# Mutating a minibinder against the Citrus leaf blotch virus OTU domain

The target was the OTU domain of the Citrus leaf blotch virus RNA replication polyprotein: GDEIPTPSDGNCFFSAFTETFEVERPDTLRSDFSDWLMEFNGGSYASLAEMIRPNGVFMEAELIYLFCVFRGVTLIIHDRTHEKENVYAVHRGFEEGHMVHRGNHFVGIETY

The starting design was a 63-residue minibinder: SLYERVFELMESKKFDVPYTKEAEEKGDREYILPFFDENGELKARVFYFDKNEKLIGIQLISR

Co-folded model of the target and the binder:
Amino acid sequence: GDEIPTPSDGNCFFSAFTETFEVERPDTLRSDFSDWLMEFNGGSYASLAEMIRPNGVFMEAELIYLFCVFRGVTLIIHDRTHEKENVYAVHRGFEEGHMVHRGNHFVGIETY
Amino acid sequence: SLYERVFELMESKKFDVPYTKEAEEKGDREYILPFFDENGELKARVFYFDKNEKLIGIQLISR
Repeated sequence: GDEIPTPSDGNCFFSAFTETFEVERPDTLRSDFSDWLMEFNGGSYASLAEMIRPNGVFMEAELIYLFCVFRGVTLIIHDRTHEKENVYAVHRGFEEGHMVHRGNHFVGIETY
Repeated sequence: SLYERVFELMESKKFDVPYTKEAEEKGDREYILPFFDENGELKARVFYFDKNEKLIGIQLISR
């Protein structure tokens, strides 16, 4: 599929996600994730919640699986640098979406 | 499918293929499955498959 460009800033993961999945309020996606992390598992992830909350902070790989839990989705990330697929699989039959990862940048993929 | 294989492995708890750096480097497709342990802590298992769909490594990731 064709790549869908996103701005080259620290918000690219969230932008790519909104290209792949229906998001009711895309402008609060990052802060909603941070709010969820703050309360999740008795606050065990409060430091990570604080880290990801500021606008422009790049999404880290270790937070991606937490994000997929938060959204209840399966995310297939196509790593163009290493020519491999990273599949974050939360549950059988969950809605699937695709992204491309190239260096530190995430872009969407046109769905078929 | 590899998708069904990894969920079956998670359900059966058959984690008998050890992680190696070579598995990570040679893997063609990685399946990352989050789960909560008995203490409620979020963890993930990563299943590494080569280009022939052979399972070559299983890794436990903790926070």

All structures and binding outcomes described here were predicted computationally, and none was measured.

The site centred on a target strand and the loop after it. The binder's first strand ran alongside, pairing backbone to backbone with target Glu85, Val87 and Ala89. The binder's first helix lay against the target loop from Ala89 to Arg92. The end of its first strand and its second strand met a largely nonpolar patch formed by target Phe40, Tyr45, Tyr65, Leu66 and Val69.

Every mutation was in the binder. Each candidate was made from, and compared with, the working design, meaning the best sequence up to that point.

## 1. p.Tyr31Trp

With p.Tyr31Trp, predicted binding was essentially unchanged. This first-strand tyrosine had rested on target Val87, and the larger indole reached Ala89 too. Elsewhere, binder Arg63 lost its salt bridge to target Glu62. The extra reach brought no net benefit, and the tyrosine stayed.

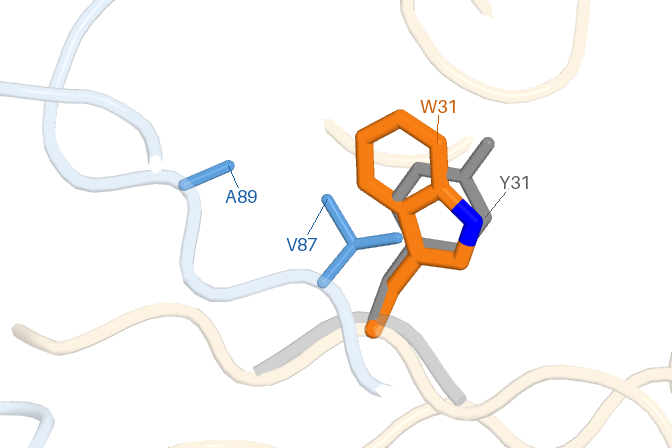
The p.Tyr31Trp mutation beside target Val87 and Ala89, with the old side chain gray, the new one orange and target residues blue. Throughout, dashed lines are the polar contacts of just the one model drawn; the text goes by what most predictions agree on, which may be fewer bonds.

## 2. p.Ile32Val

The p.Ile32Val candidate ranked worse and was dropped. Binder Ile32 had pressed against target Asn86 and Tyr88 while its backbone paired with Val87 and Ala89. Valine is only one carbon smaller, yet the candidate could not be placed reliably on the target, so the structural cause remained unclear.

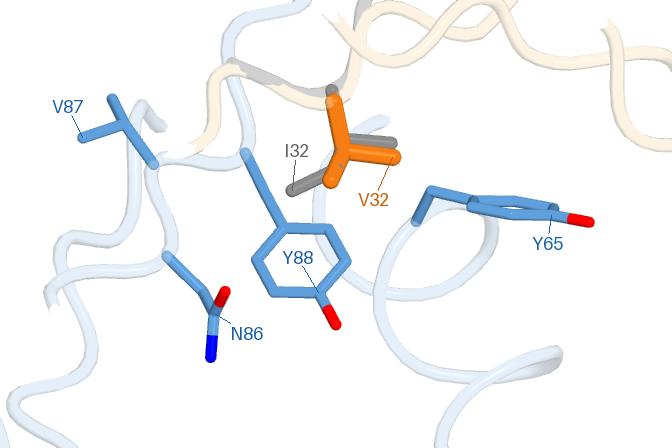
The p.Ile32Val mutation among target Tyr65, Asn86, Val87 and Tyr88.

## 3. p.Gly40His

Introducing p.Gly40His left the ranking about level, and it was not kept. In the second strand, histidine made the same backbone hydrogen bond to target Asn41 as glycine had. Such a bond needs no side chain, and the imidazole found no partner of its own.

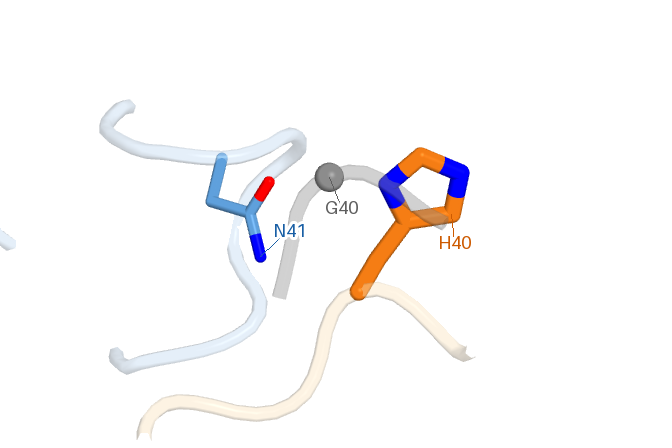
The p.Gly40His mutation next to target Asn41.

## 4. p.Gly27Ser + p.Arg29Tyr + p.Arg63Lys

Together, p.Gly27Ser + p.Arg29Tyr + p.Arg63Lys made little predicted difference. The loop serine gained a hydrogen bond to target Lys84, while the tyrosine still touched Glu85 but could not replace arginine's salt bridge. At the binder's C terminus, lysine gave up arginine's packing on target Tyr45 and Leu48 and its salt bridge to Glu62, making a backbone hydrogen bond to Tyr45 instead. Gains and losses may have cancelled, and the working design stood.

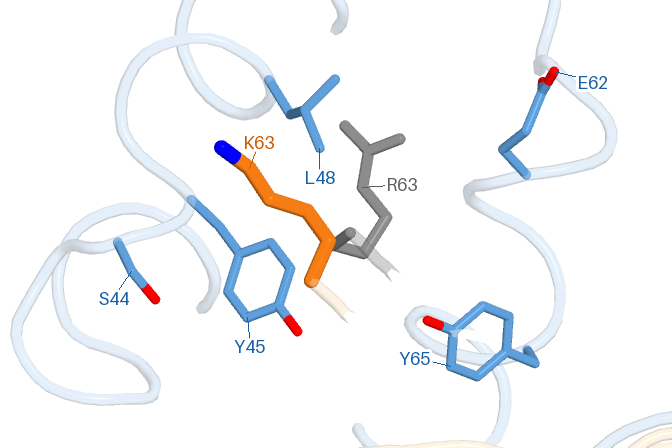
The p.Arg63Lys mutation near target Tyr45, Leu48 and Glu62.

## 5. p.Glu11Trp + p.Tyr31Leu

The pair p.Glu11Trp + p.Tyr31Leu was predicted to weaken binding greatly and was discarded. No dependable model of the complex emerged. Tryptophan could not supply the salt bridge from the first helix to target Arg92, and leucine removed the aromatic ring over Val87. Either change, or both, could have been responsible.

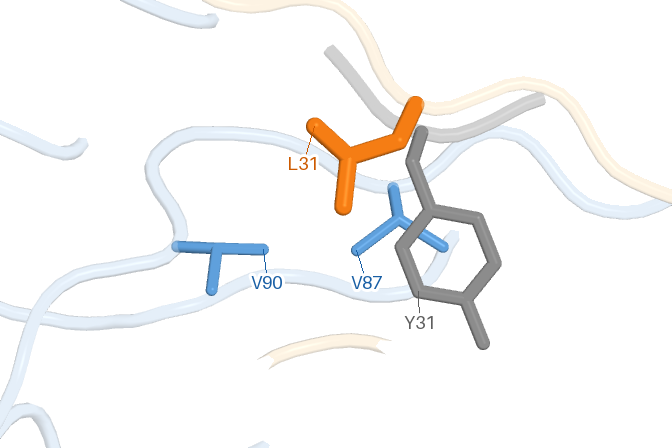
The p.Tyr31Leu mutation with target Val87 and Val90.

## 6. p.Glu8Tyr + p.Tyr31Met + p.Ile32Thr

The candidate carrying p.Glu8Tyr + p.Tyr31Met + p.Ile32Thr ranked alongside the working design and did not replace it. Helix position 8 only grazed target Arg92 before and after, and methionine preserved the contact with Val87. Threonine kept the strand pairing and the packing on target Tyr88, while trading Asn86 for Tyr65. A small polar residue was thus tolerated at position 32, at least in this company.

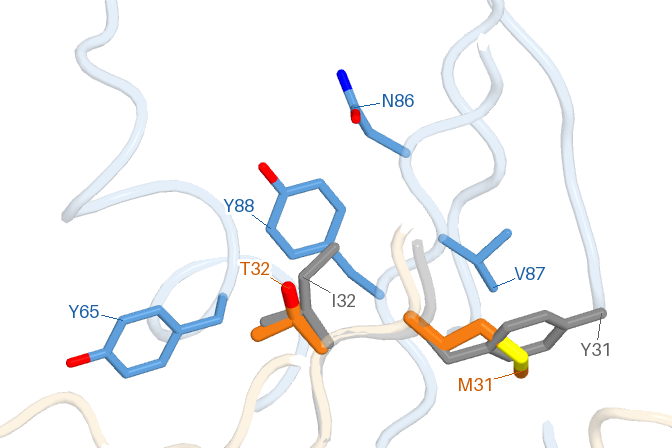
The p.Ile32Thr and p.Tyr31Met mutations against target Tyr65, Asn86, Val87 and Tyr88.

## 7. p.Arg29Asp + p.Pro34Ala

Combining p.Arg29Asp + p.Pro34Ala gave a predicted loss, and neither was retained. With the binding mode uncertain, only the old contacts offered clues. Binder Arg29 had formed a salt bridge with target Glu85, which aspartate would tend to repel. Binder Pro34 had nestled among target Tyr65, Val69 and Val90, where alanine would offer less surface.

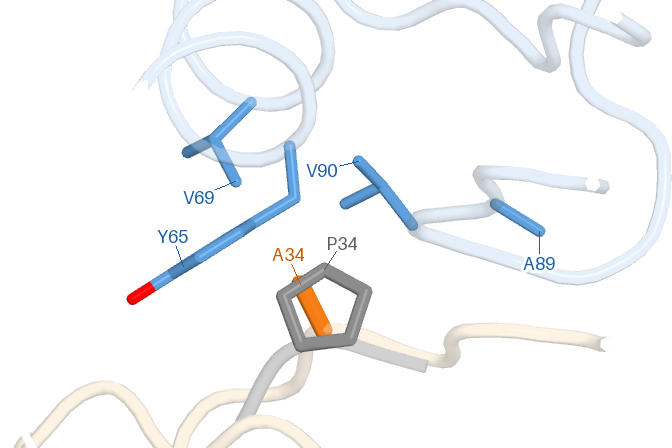
The p.Pro34Ala mutation among target Tyr65, Val69, Ala89 and Val90.

## 8. p.Ala44Ile

The p.Ala44Ile mutation was predicted to strengthen binding and entered the working design. At this second-strand position both residues touched target Tyr65, but isoleucine plausibly covered more of the ring. The gain came even though backbone hydrogen bonds from binder Gly40 and Leu42 to target Asn41 and Tyr45 disappeared.

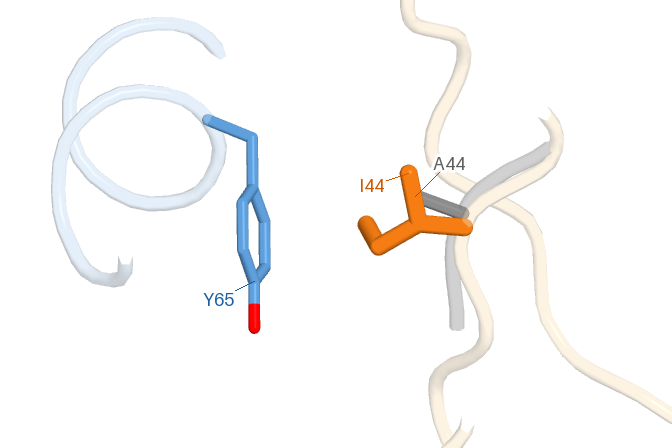
The p.Ala44Ile mutation facing target Tyr65.

## 9. p.Tyr31Phe

On the new background, p.Tyr31Phe was neutral for predicted binding and was left behind. Phenylalanine sat on target Val87 as tyrosine had, suggesting that the hydroxyl contributed little. Binder Tyr3 changed partners, including a new hydrogen bond to target Glu96, without a net effect.

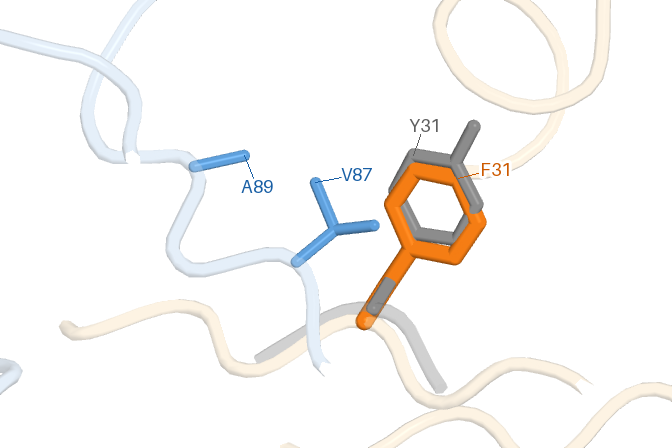
The p.Tyr31Phe mutation beside target Val87 and Ala89.

## 10. p.Phe7Ser

The p.Phe7Ser candidate was a poorer predicted binder, so phenylalanine remained. Its ring had extended from the first helix across target Ala89, Val90, His91 and Arg92. A small polar serine probably could not cover that loop, although the new complex was too uncertain to inspect.

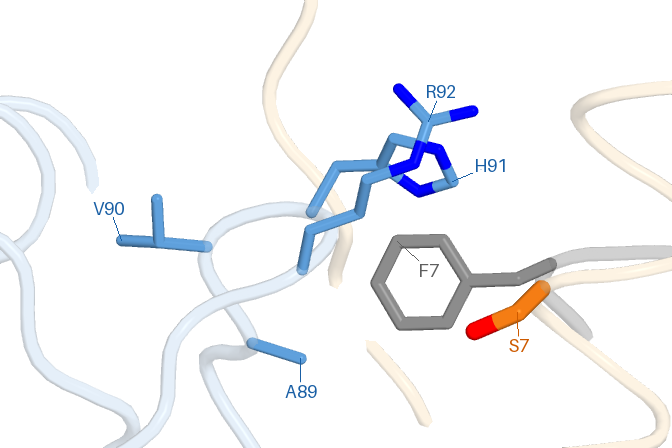
The p.Phe7Ser mutation by target Ala89, Val90, His91 and Arg92.

## 11. p.Ile32Met

The p.Ile32Met mutation was predicted to diminish binding and was rejected. Methionine kept the backbone pairing and still touched target Asn86 and Tyr88, so its contacts did not explain the loss. A flexible, unbranched side chain may have supported the strand less well, though branching alone had not been enough for valine.

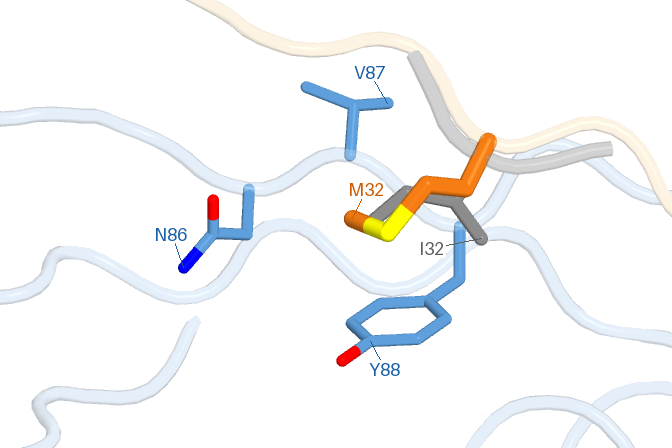
The p.Ile32Met mutation against target Asn86, Val87 and Tyr88.

## 12. p.Asp28Val

With p.Asp28Val the candidate ranked better and became the working design. This residue, at the start of the first strand, made the same backbone pairing with target Glu85 as before, so no new contact accounted for the gain. Valine favors strand geometry more than aspartate does, and removing a negative charge near target Glu83 and Glu85 may also have helped.

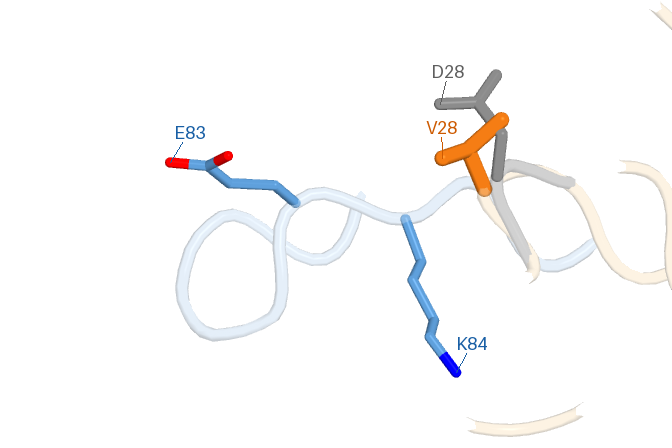
The p.Asp28Val mutation near target Glu83 and Lys84.

## 13. p.Tyr3Arg + p.Phe7Tyr + p.Gly27Asp

The combination p.Tyr3Arg + p.Phe7Tyr + p.Gly27Asp produced a large predicted loss and was set aside. Binder Tyr3 and Phe7 had both leaned on target Ala89 and Arg92, whereas binder Gly27 scarcely reached target Lys84. The new arginine may have repelled Arg92, and a hydroxyl at position 7 may have fitted poorly against the loop. No trustworthy complex was obtained, and the effects could not be separated.

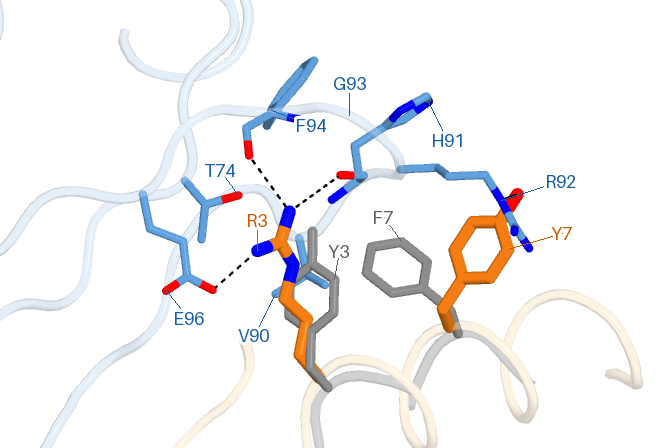
The p.Tyr3Arg and p.Phe7Tyr mutations around target Thr74, Val90, His91, Arg92 and Glu96.

## 14. p.Glu30Ile + p.Ile32Thr

Jointly, p.Glu30Ile + p.Ile32Thr were predicted to boost binding, and both were carried forward. Isoleucine replaced the salt bridge to target Lys84 with packing against that residue. Threonine kept its contact with target Tyr88 but lost Asn86, and both positions maintained the strand pairing. Binder Glu25 and Gly27 also gained backbone hydrogen bonds to target Lys84. Another β-branched residue may have steadied the strand, but neither mutation was tried alone.

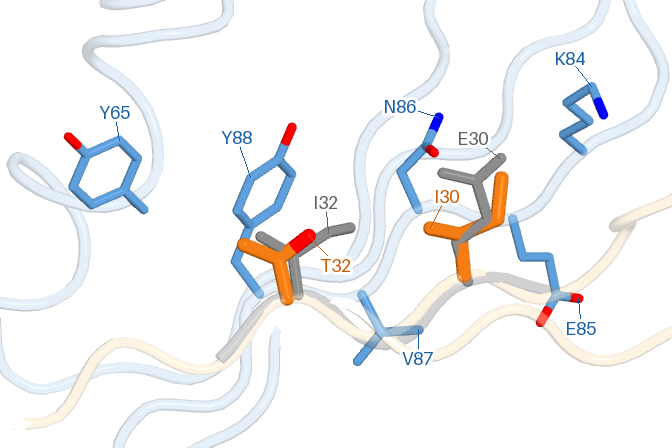
The p.Ile32Thr and p.Glu30Ile mutations with target Tyr65 and Lys84 through Tyr88.

## 15. p.Leu33Val + p.Leu42Phe + p.Ile44Ala

The p.Leu33Val + p.Leu42Phe + p.Ile44Ala candidate was a better predicted binder and took over as the working design. Binder Leu42 had touched only target Phe40 and Tyr45. Phenylalanine also reached Asn41, Tyr65, Leu66 and Val69, and its backbone hydrogen-bonded to Asn41.

Position 33 shifted from target Ala89 to Val90, and position 44, restored to alanine, still met Tyr65. Fuller coverage of the nonpolar patch was a plausible cause and may have made the isoleucine unnecessary, but the credit belonged to the set.

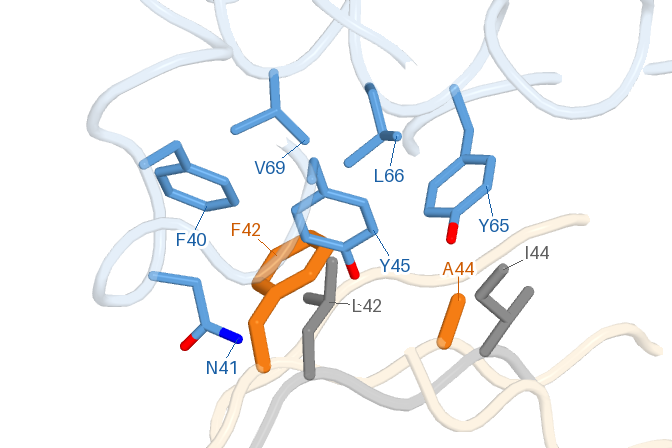
The p.Leu42Phe and p.Ile44Ala mutations at target Phe40, Asn41, Tyr45, Tyr65, Leu66 and Val69.

## 16. p.Tyr31Phe

Applied to this working design, p.Tyr31Phe again left the ranking much the same and was not adopted. The ring stayed on target Val87 but lost Val90, as did binder Phe7, while binder Arg63 picked up target Ser44. The hydroxyl appeared dispensable here too.

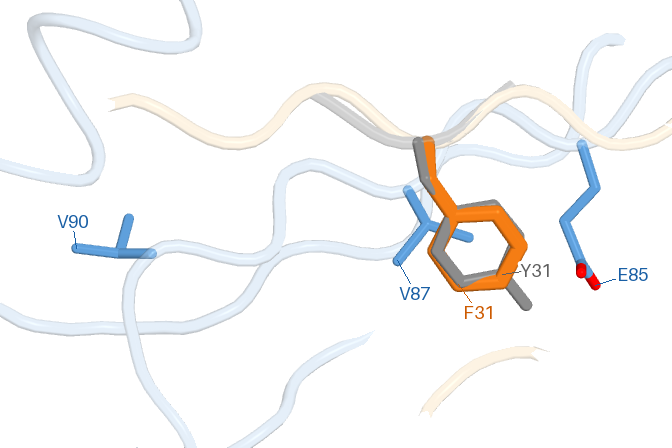
The p.Tyr31Phe mutation alongside target Glu85, Val87 and Val90.

## 17. p.Ile30Tyr + p.Thr32Tyr

With p.Ile30Tyr + p.Thr32Tyr the candidate ranked far worse and was abandoned. The contacts gave little warning: the backbone still paired with target Glu85, Val87 and Ala89, and the tyrosines added hydrogen bonds to Lys84 and Asn86. Position 32 did lose target Tyr65 and Val90, and binder Gly27 released target Lys84. Two bulky rings in place of β-branched residues may have strained the fit between the strands.

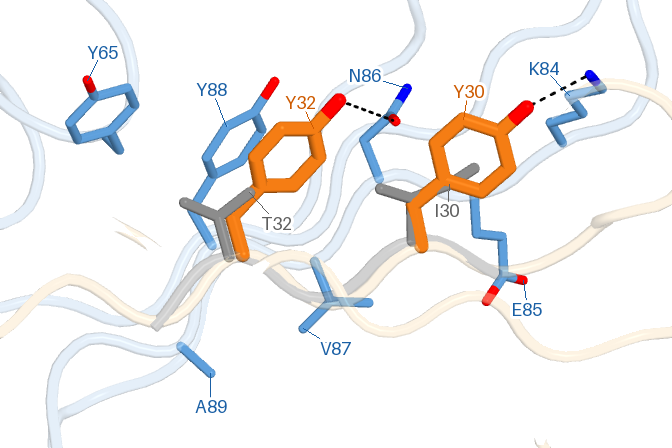
The p.Thr32Tyr and p.Ile30Tyr mutations with target Tyr65 and Lys84 through Ala89.

## 18. p.Pro34Gly

The p.Pro34Gly mutation was predicted to weaken binding, and proline was retained. Glycine's free amide allowed a backbone hydrogen bond with target Ala89, but proline's packing on Val69 and Ala89 vanished, and binder Phe42 lost touch with target Tyr45. Lost nonpolar surface and added flexibility probably outweighed the new bond.

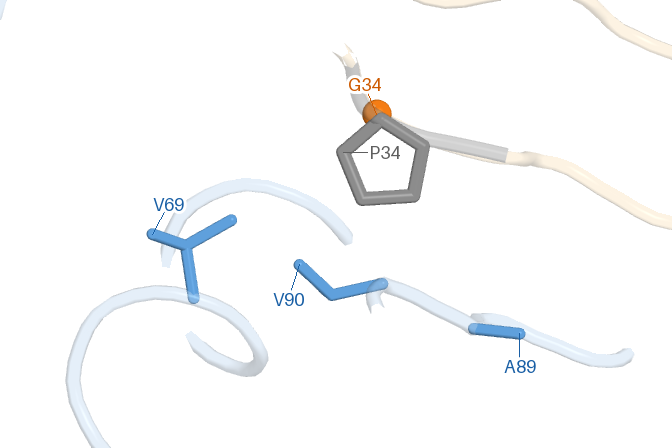
The p.Pro34Gly mutation near target Val69, Ala89 and Val90.

## The final design

Candidate 15 was the best overall, ranking far better than the start and with a confidently predicted interface. It carried p.Asp28Val + p.Glu30Ile + p.Ile32Thr + p.Leu33Val + p.Leu42Phe, position 44 having returned to alanine.

Its sequence was: SLYERVFELMESKKFDVPYTKEAEEKGVRIYTVPFFDENGEFKARVFYFDKNEKLIGIQLISR

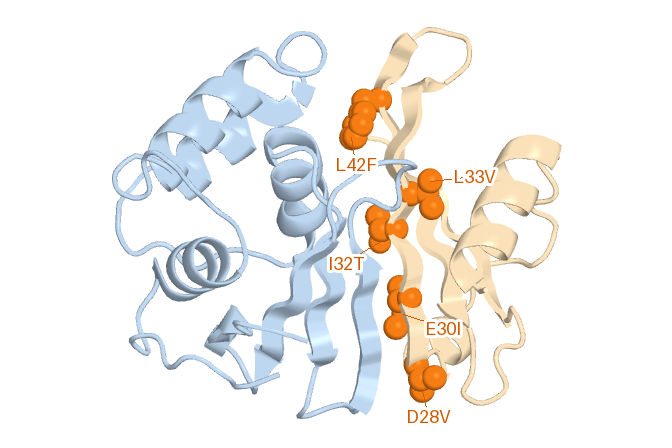
The whole final complex, with the target pale blue, the binder pale orange and side chains that differ from the start as orange spheres.

## What this target wanted from a binder

The predictions favored a binder strand paired with the target backbone from Glu85 to Val90, with compact β-branched residues: Val28, Ile30, Thr32 and Val33. Of these, only Val28 was shown to help on its own. Position 32 was selective, accepting isoleucine or threonine while valine and methionine ranked worse. Position 31 was more permissive, with tyrosine, phenylalanine and tryptophan ranking alike.

On one flank, the models favored binder Phe7 over the target's Val90 to Arg92 loop. The best design also kept Tyr3 bonded to target Glu96, and the acidic Glu4 and Glu11 paired with target Arg92. On the other flank, they favored binder Pro34 against target Val69 and more nonpolar bulk near target Tyr65, supplied either by binder Ile44 or, in the best combination, by Phe42 with Ala44.

The predictions argued against shrinking binder Phe7 or Pro34 and against placing tyrosines at both 30 and 32. Combinations that removed binder Glu11, reversed the charge at 29 or put arginine at 3 also fared poorly. Extra hydrogen bonds alone were an unreliable guide to predicted binding.